# Mutants of a nanobody designed against an oomycete BolA-like protein

The target was a BolA-like protein from Oomycota, with the sequence: MIITPTYLERKLAKTLGAYHVEAVDWSDGCKCRYSLLVVHDGFEGQGLLERHQSVYGYLREELVQIHALQLKTWTREQYLNKAKLLETSAQSTIEH

Starting nanobody, numbered sequentially along the chain: QVQLVESGGALVQPGGSLRLSCAASGRISSFPIMRWYRQAPGKEREWVAYIFIFIDITLYEDSVKGRFTISRDDARNTVYLQMNSLKPEDTAVYYCAANRGRSVSDAAYWGQGTQVTVSS

Predicted complex (target, then binder):
């Protein structure tokens, strides 16, 4: 199986029903090291361990090949607040 | 096209500190990955630090962990590299790079570099 950032994003969008997924490959050639942000409404009211276990459950086959996975799990509100802060910072520079 | 301009390179003594800046002509939030690389004379360019902009994760090459810190200022469209406890082996031209792709293996936009020299 060929793992890529797009592959991981598509799989979690399809299987978990995630609102947004962003993956980055930092493997330096081995295609085995990823950083992953998963945004999902179902994380509301869940602790960090429960959220991560849910994601790992959908990635069981991929985790055989992935040697390092950095994982962030956010609610939709957390994601939208972060996106708004990034947009506001850039716009304040432009308003001059 | 985005332009990246590094600055802050200087001659410093061993144990000294230096802060490099990488100013971007566009929004740095448009790039999933911003990077610092360095190249010593006669050697291949090697990675120093990555920052994954939206994920907000930083990674460091082993030889610089605990000494260097990558950071960003989105309002100023600038990425920084704070270098502490500098050693002669840190002497190199330091380059900033930005990716539109989500793999460090993808092509990047590069700056022209800034010279850091660590010598007594």
């Amino acid at each position: 199986m060929i793992i890529t950032p797009t592959y991981l994003e598509r799989k979690l969008a399809k299987t978990l029903g995630a609102y947004h997924v962003e993956a980055v490959d930092w493997s330096d050639g081995c295609k085995c090291r990823y950083s992953l942000l998963v945004v999902h409404d179902g994380f509301e009211g869940q602790g960090l361990l429960e959220r991560h276990q849910s994601v790992y459950g959908y990635l069981r086959e991929e985790l055989v090949q992935i040697h390092a996975l950095q994982l962030k799990t956010w609610t939709r509100e957390q994601y939208l607040n972060k996106a708004k802060l990034l947009e506001t910072s850039a716009q304040s520079t432009i308003e001059h | 096209q985005v332009q990246l301009v590094e600055s802050g390179g200087a001659l410093v003594q061993p144990g000294g500190s230096l802060r490099l800046s990488c100013a971007a002509s566009g929004r740095i939030s448009s790039f999933p990955i911003m990077r610092w690389y360095r190249q010593a004379p006669g050697k291949e360019r090697e990675w120093v630090a990555y920052i994954f902009i939206f994920i907000d994760i930083t990674l460091y090459e082993d030889s610089v962990k605990g000494r260097f810190t990558i950071s960003r200022d989105d309002a100023r469209n600038t990425v920084y590299l704070q270098m502490n406890s500098l050693k002669p082996e840190d002497t190199a031209v330091y380059y900033c790079a930005a990716n539109r792709g989500r793999s460090v293996s993808d092509a990047a936009y590069w700056g022209q570099g800034t010279q850091v020299t660590v010598s007594s």

All structures and outcomes were computed rather than measured, so every judgement of binding is a prediction.

1. Mutation of binder valine 104 to serine, in CDR3, was predicted to be harmful. In the starting design, which served as the reference, Val104 packed against target Trp26 and shared a backbone hydrogen bond with target Asp25. The mutant could not be placed reliably on the target. Serine offers the same backbone groups, so the loss of nonpolar packing was the likelier cause.

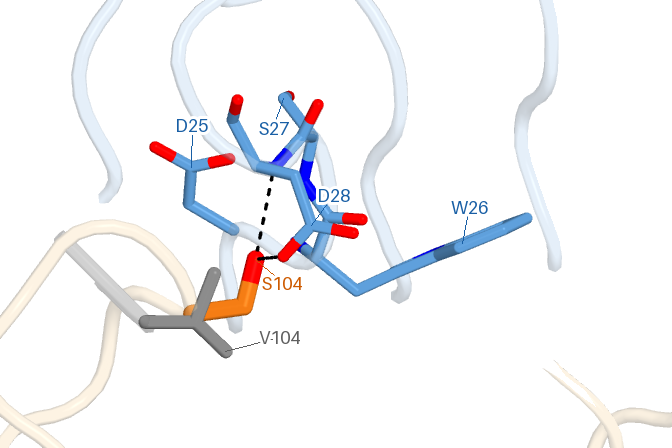
Binder valine 104 to serine beside target Asp25 and Trp26, with the old side chain in gray, the new one in orange and target residues in blue. Each close-up shows one of several predicted models, with close polar atoms joined by dashes; the text goes by what most predictions agree on, which may be fewer bonds.

2. When CDR3 arginine 102 was changed to tyrosine, the modelled interface deteriorated. Arg102 had made a salt bridge with target Glu9, a hydrogen bond to Thr6 and a backbone hydrogen bond with Asp25, while resting on Pro5. No dependable complex emerged for the mutant. A neutral, rigid ring probably could not replace a long, positively charged side chain reaching toward the target's acidic Glu9.

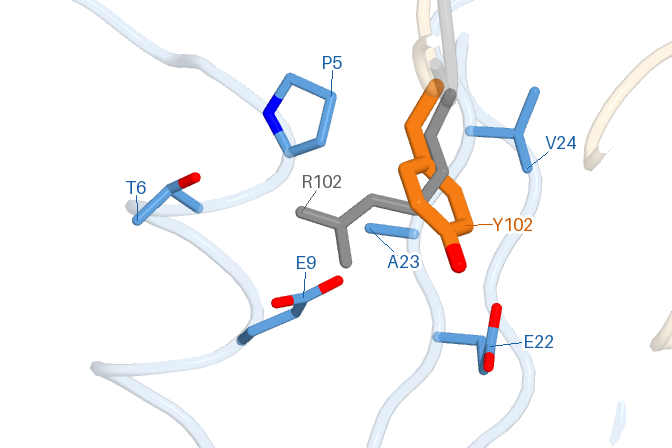
Binder arginine 102 to tyrosine, with target Pro5, Thr6 and Glu9.

3. Changing phenylalanine 52 to asparagine, in CDR2, was predicted to be harmful. The ring had lain against target Val24, Trp26 and Ser35, whereas the mutant's position on the target was uncertain. A small polar amide was presumably a poor cover for this largely nonpolar patch.

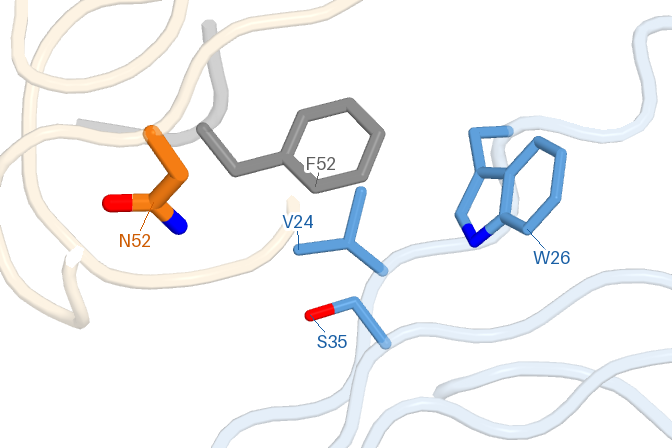
Binder phenylalanine 52 to asparagine, with target Val24, Trp26 and Ser35.

4. With binder valine 104 mutated to tyrosine, the modelled interface deteriorated. Although an aromatic ring can in principle stack on tryptophan, no trustworthy arrangement replaced valine's contacts with target Trp26 and Asp25. Taken with the serine mutant, this suggested that size and shape mattered alongside nonpolar surface.

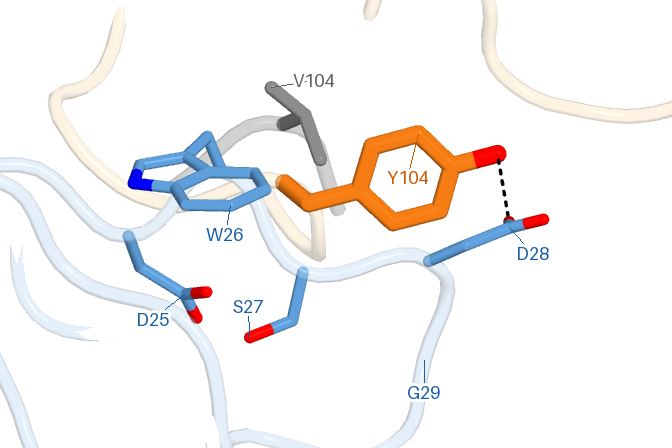
Binder valine 104 to tyrosine, near target residues Asp25 to Gly29.

5. Mutation of binder valine 104 to asparagine was predicted to be harmful. Asparagine is closer to valine in size than tyrosine is, but it is polar and lacks the branch next to the backbone. The complex was too uncertain for contacts to be assigned. Valine's branching favors an extended backbone, which may have supported the hydrogen bond with target Asp25 while its methyl groups met Trp26.

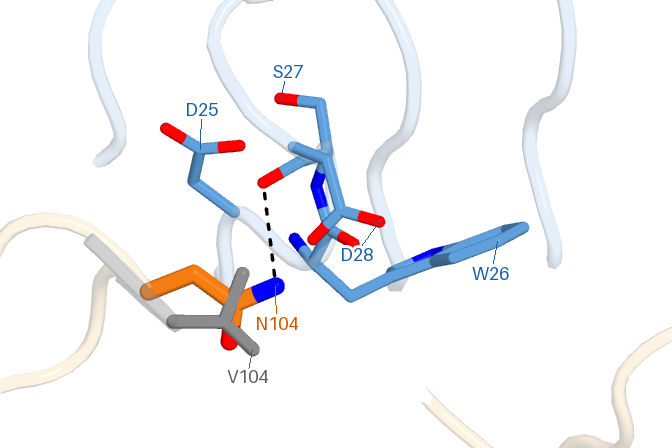
Binder valine 104 to asparagine, near target Asp25, Trp26, Ser27 and Asp28.

6. CDR3 serine 103 was changed to phenylalanine, and the modelled interface deteriorated. Ser103 had both touched and hydrogen-bonded to target Asp25. Phenylalanine has no hydroxyl for that bond and would bring a bulky hydrophobic ring near a carboxylate. Either effect could have contributed, but the mutant gave no reliable structure to distinguish them.

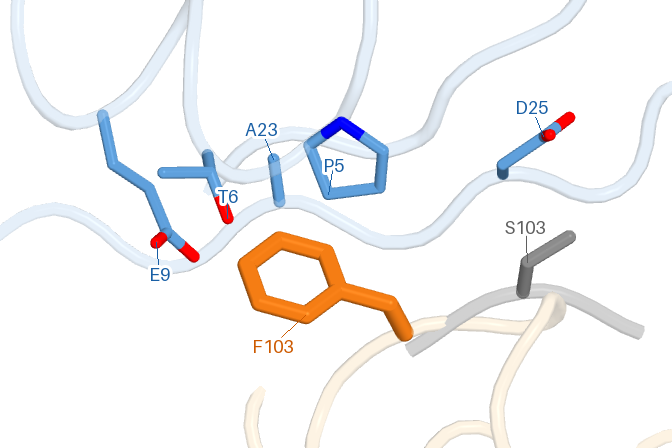
Binder serine 103 to phenylalanine, with the mutant superimposed on the reference pose near target Pro5, Glu9 and Asp25.

7. In CDR2, mutation of leucine 59 to tyrosine was predicted to be harmful. Leu59 had packed against target Trp26 and Gln70, and the mutant had no well-defined placement. The longer, flat side chain may have fitted poorly in the space that leucine occupied.

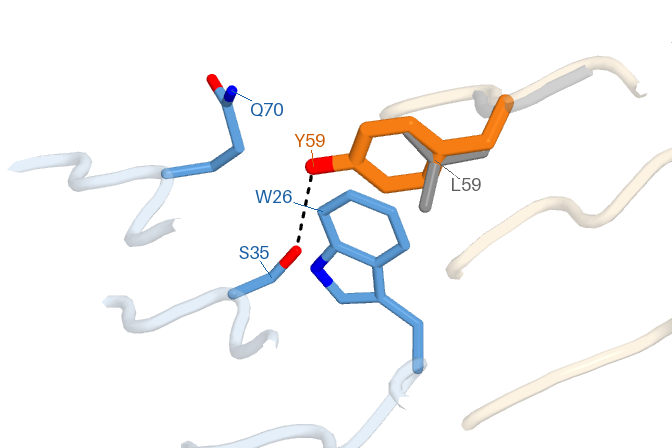
Binder leucine 59 to tyrosine, with target Trp26, Ser35 and Gln70.

8. On changing CDR2 isoleucine 57 to leucine, the modelled interface deteriorated. Ile57 had rested against target Gln70 and Lys72, but the mutant's contacts could not be established. Because the two side chains are isomers of similar hydrophobicity, the position of the branch was the probable reason.

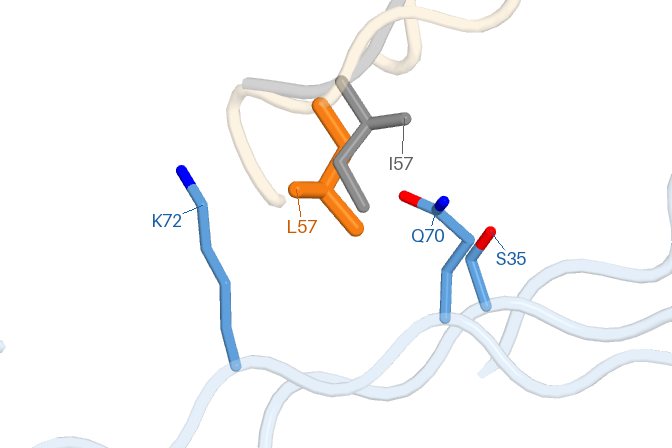
Binder isoleucine 57 to leucine, with target Ser35, Gln70 and Lys72.

9. Mutation of CDR2 phenylalanine 54 to tyrosine was predicted to be harmless, with no clear benefit. Phe54 had contacted target Glu22, Tyr79 and Leu86, of which Tyr54 kept only Glu22. The contacts did not explain why this loss carried no evident cost. The starting design remained the reference.

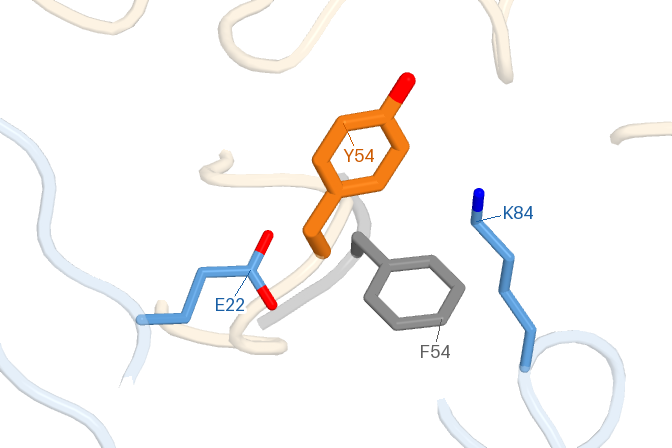
Binder phenylalanine 54 to tyrosine, with the reference binder superimposed on the mutant's pose near target Glu22 and Lys84.

10. Changing binder valine 104 to arginine was predicted to be harmful. Target Asp25 and Asp28 were nearby as possible charge partners, yet no credible complex was obtained. Serine, tyrosine, asparagine and arginine had all fared worse than valine, consistent with a preference for a compact, nonpolar side chain against target Trp26.

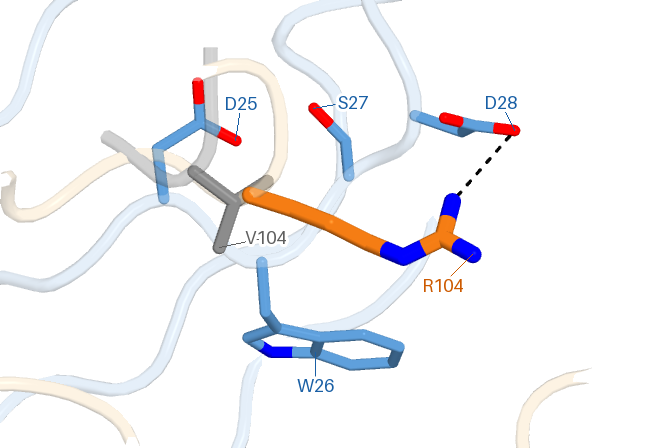
Binder valine 104 to arginine, near target Asp25, Trp26 and Asp28.

11. Mutation of binder phenylalanine 52 to tryptophan left the modelled interface about as favorable as before. The larger ring kept target Val24 and Ser35, gave up Trp26 and reached Glu22, Leu36 and Leu37. Binder Tyr37 gained contact with target Asp28, and binder Tyr50 with target Val24 and Ser35. However, binder Phe54 left target Glu22, and binder Ile55 and Asp56 lost their backbone hydrogen bonds to target Lys72. Gains and losses appeared to cancel, and the mutation was not retained.

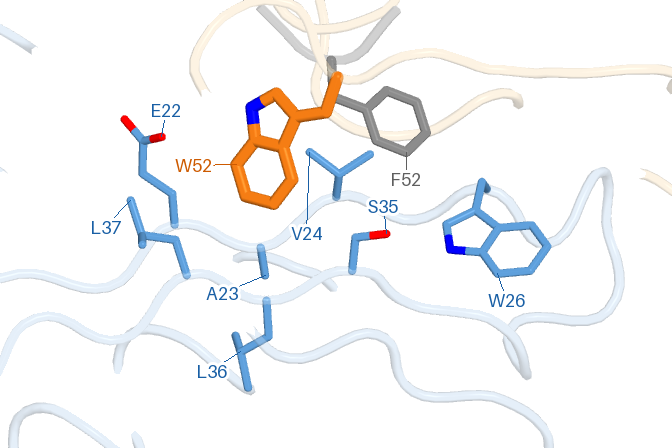
Binder phenylalanine 52 to tryptophan, with target Glu22, Val24, Trp26 and Ser35 to Leu37.

12. When CDR2 isoleucine 55 was changed to alanine, the modelled interface improved. Ala55 kept the contact with target Leu37 and the backbone hydrogen bond to Lys72, but no longer reached Glu22 or Ser35. The salt bridge from binder Asp56 to target Lys82 also disappeared, as did the hydrogen bond from binder Arg102 to target Thr6. These losses did not account for the improvement, although relief of crowding against the target's strands was a possibility. This mutant became the reference.

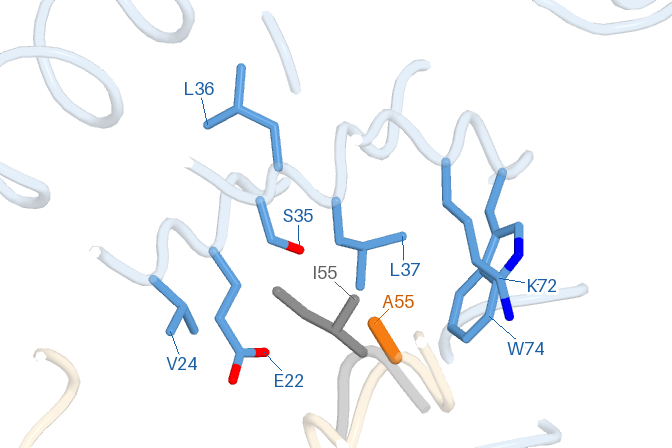
Binder isoleucine 55 to alanine, with target Glu22, Ser35, Leu37 and Lys72.

13. Mutation of binder alanine 55 to phenylalanine was predicted to be harmful. The ring touched target Glu22, Val24 and Ser35 as well as Leu37, but the backbone hydrogen bond to Lys72 was lost. So was one between binder framework Ala75 and target Thr93. Bulk at position 55 may have displaced the backbone, at a cost that the added packing did not repay. Alanine was kept.

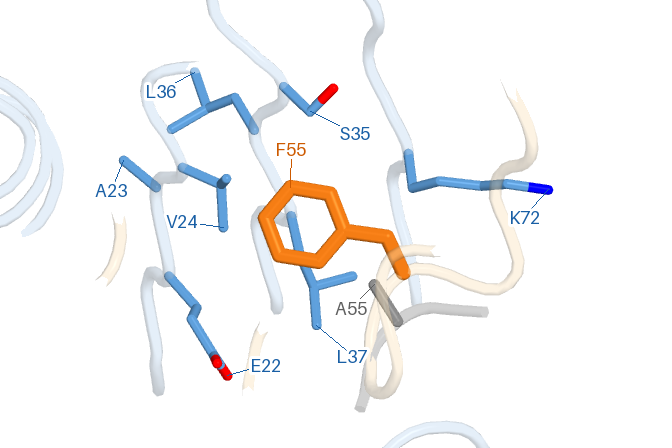
Binder alanine 55 to phenylalanine, with target Glu22, Val24, Ser35, Leu37 and Lys72.

14. Binder phenylalanine 52 was mutated to tryptophan, now alongside Ala55, and the modelled interface improved. Trp52 again traded target Trp26 for Glu22, Leu36 and Leu37, and binder Tyr50 met target Val24. Binder Ala55 lost its contact with target Leu37, and binder Ala75 its bond to target Thr93. Unlike in mutant 11, however, the backbone hydrogen bonds to target Lys72 survived. The two mutants differed only at position 55, suggesting that alanine left room for the indole ring where isoleucine had not. The double mutant became the reference.

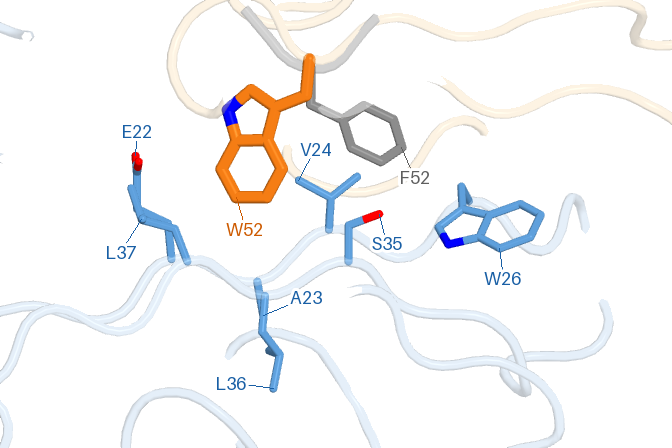
Binder phenylalanine 52 to tryptophan in the Ala55 background, with target Glu22, Val24, Trp26 and Ser35 to Leu37.

15. Changing proline 32 to lysine, in CDR1, was predicted to be helpful by a large margin. Pro32 had made no consistent contact, whereas Lys32 formed a salt bridge with target Glu22 and lay against Val24. Binder Ile33 and Trp52 gained contact with target Trp26, and binder Thr58 formed a backbone hydrogen bond to target Gln70. Packing of binder Trp47 on target Trp26, and of binder Tyr50 on target Val24, was lost. Lysine's charged tip and hydrocarbon stem plausibly suited the adjacent acidic and nonpolar residues, though removing proline may also have freed the loop. The mutation was carried into the reference.

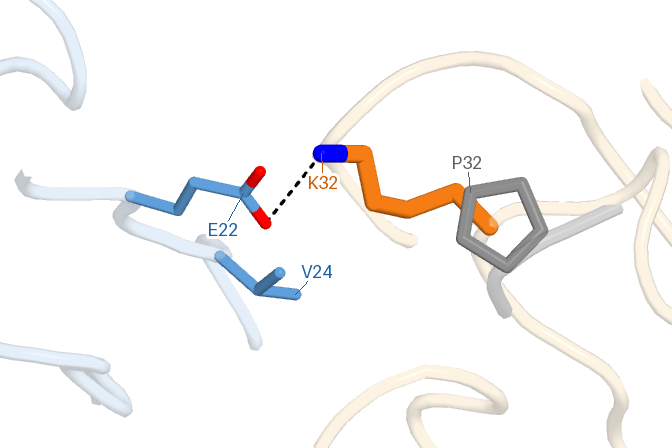
Binder proline 32 to lysine, with target Glu22 and Val24.

16. With binder leucine 59 mutated to isoleucine, the modelled interface deteriorated. Ile59 still touched target Trp26 and Gln70, but the surrounding changes seen in mutant 15 were reversed. Binder Ile33 and Trp52 left target Trp26, and binder Thr58 lost its bond to target Gln70, while binder Trp47 and Tyr50 regained their earlier contacts. A branch nearer the backbone may have shifted neighboring residues. Leucine was retained.

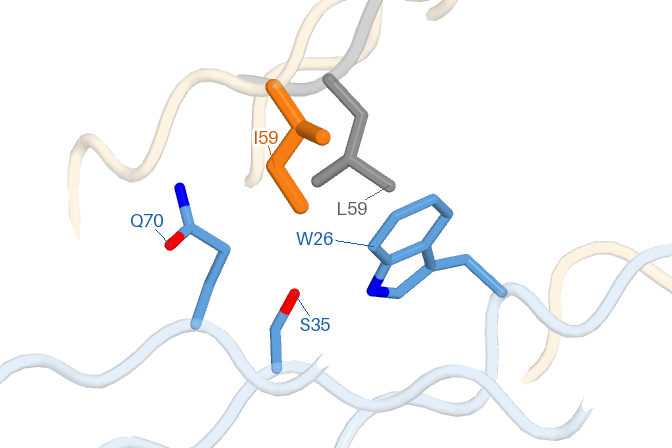
Binder leucine 59 to isoleucine, with target Trp26, Ser35 and Gln70.

The best design was mutant 15, which combined proline 32 to lysine, phenylalanine 52 to tryptophan and isoleucine 55 to alanine. Its interface was modelled with confidence and was predicted to be far better than that of the starting design.

Its sequence was: QVQLVESGGALVQPGGSLRLSCAASGRISSFKIMRWYRQAPGKEREWVAYIWIFADITLYEDSVKGRFTISRDDARNTVYLQMNSLKPEDTAVYYCAANRGRSVSDAAYWGQGTQVTVSS

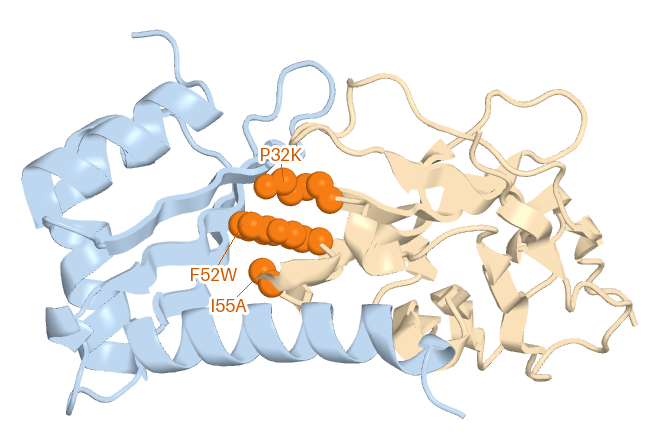
The final complex, with the target in pale blue, the binder in pale orange and the mutated binder side chains Lys32, Trp52 and Ala55 as orange spheres.

Overall, the predictions favored a binder that covered target Val24, Trp26 and Leu37 with nonpolar side chains while keeping backbone hydrogen bonds to target Asp25, Gln70 and Lys72. They favored positive charges at binder positions 32 and 102, with lysine facing target Glu22 and arginine facing target Glu9. In CDR2, the preferred arrangement was a large aromatic at 52 paired with a small residue at 55, together with isoleucine at 57 and leucine at 59. Binder Phe54 packed broadly in the final model, including against target Trp74, Tyr79 and Leu86, although tyrosine was tolerated there in the starting design. In CDR3, small polar Ser103 and compact nonpolar Val104 were preferred to the alternatives tried, though Ser103 made no steady contact in the final model.

The predictions argued against aromatic bulk at binder positions 55, 59 and 103, polar or large residues at 104, a small polar residue at 52 and loss of the arginine at 102. Even exchanging leucine and isoleucine at 57 or 59 was disfavored, suggesting that this surface selected for side-chain shape as well as hydrophobicity.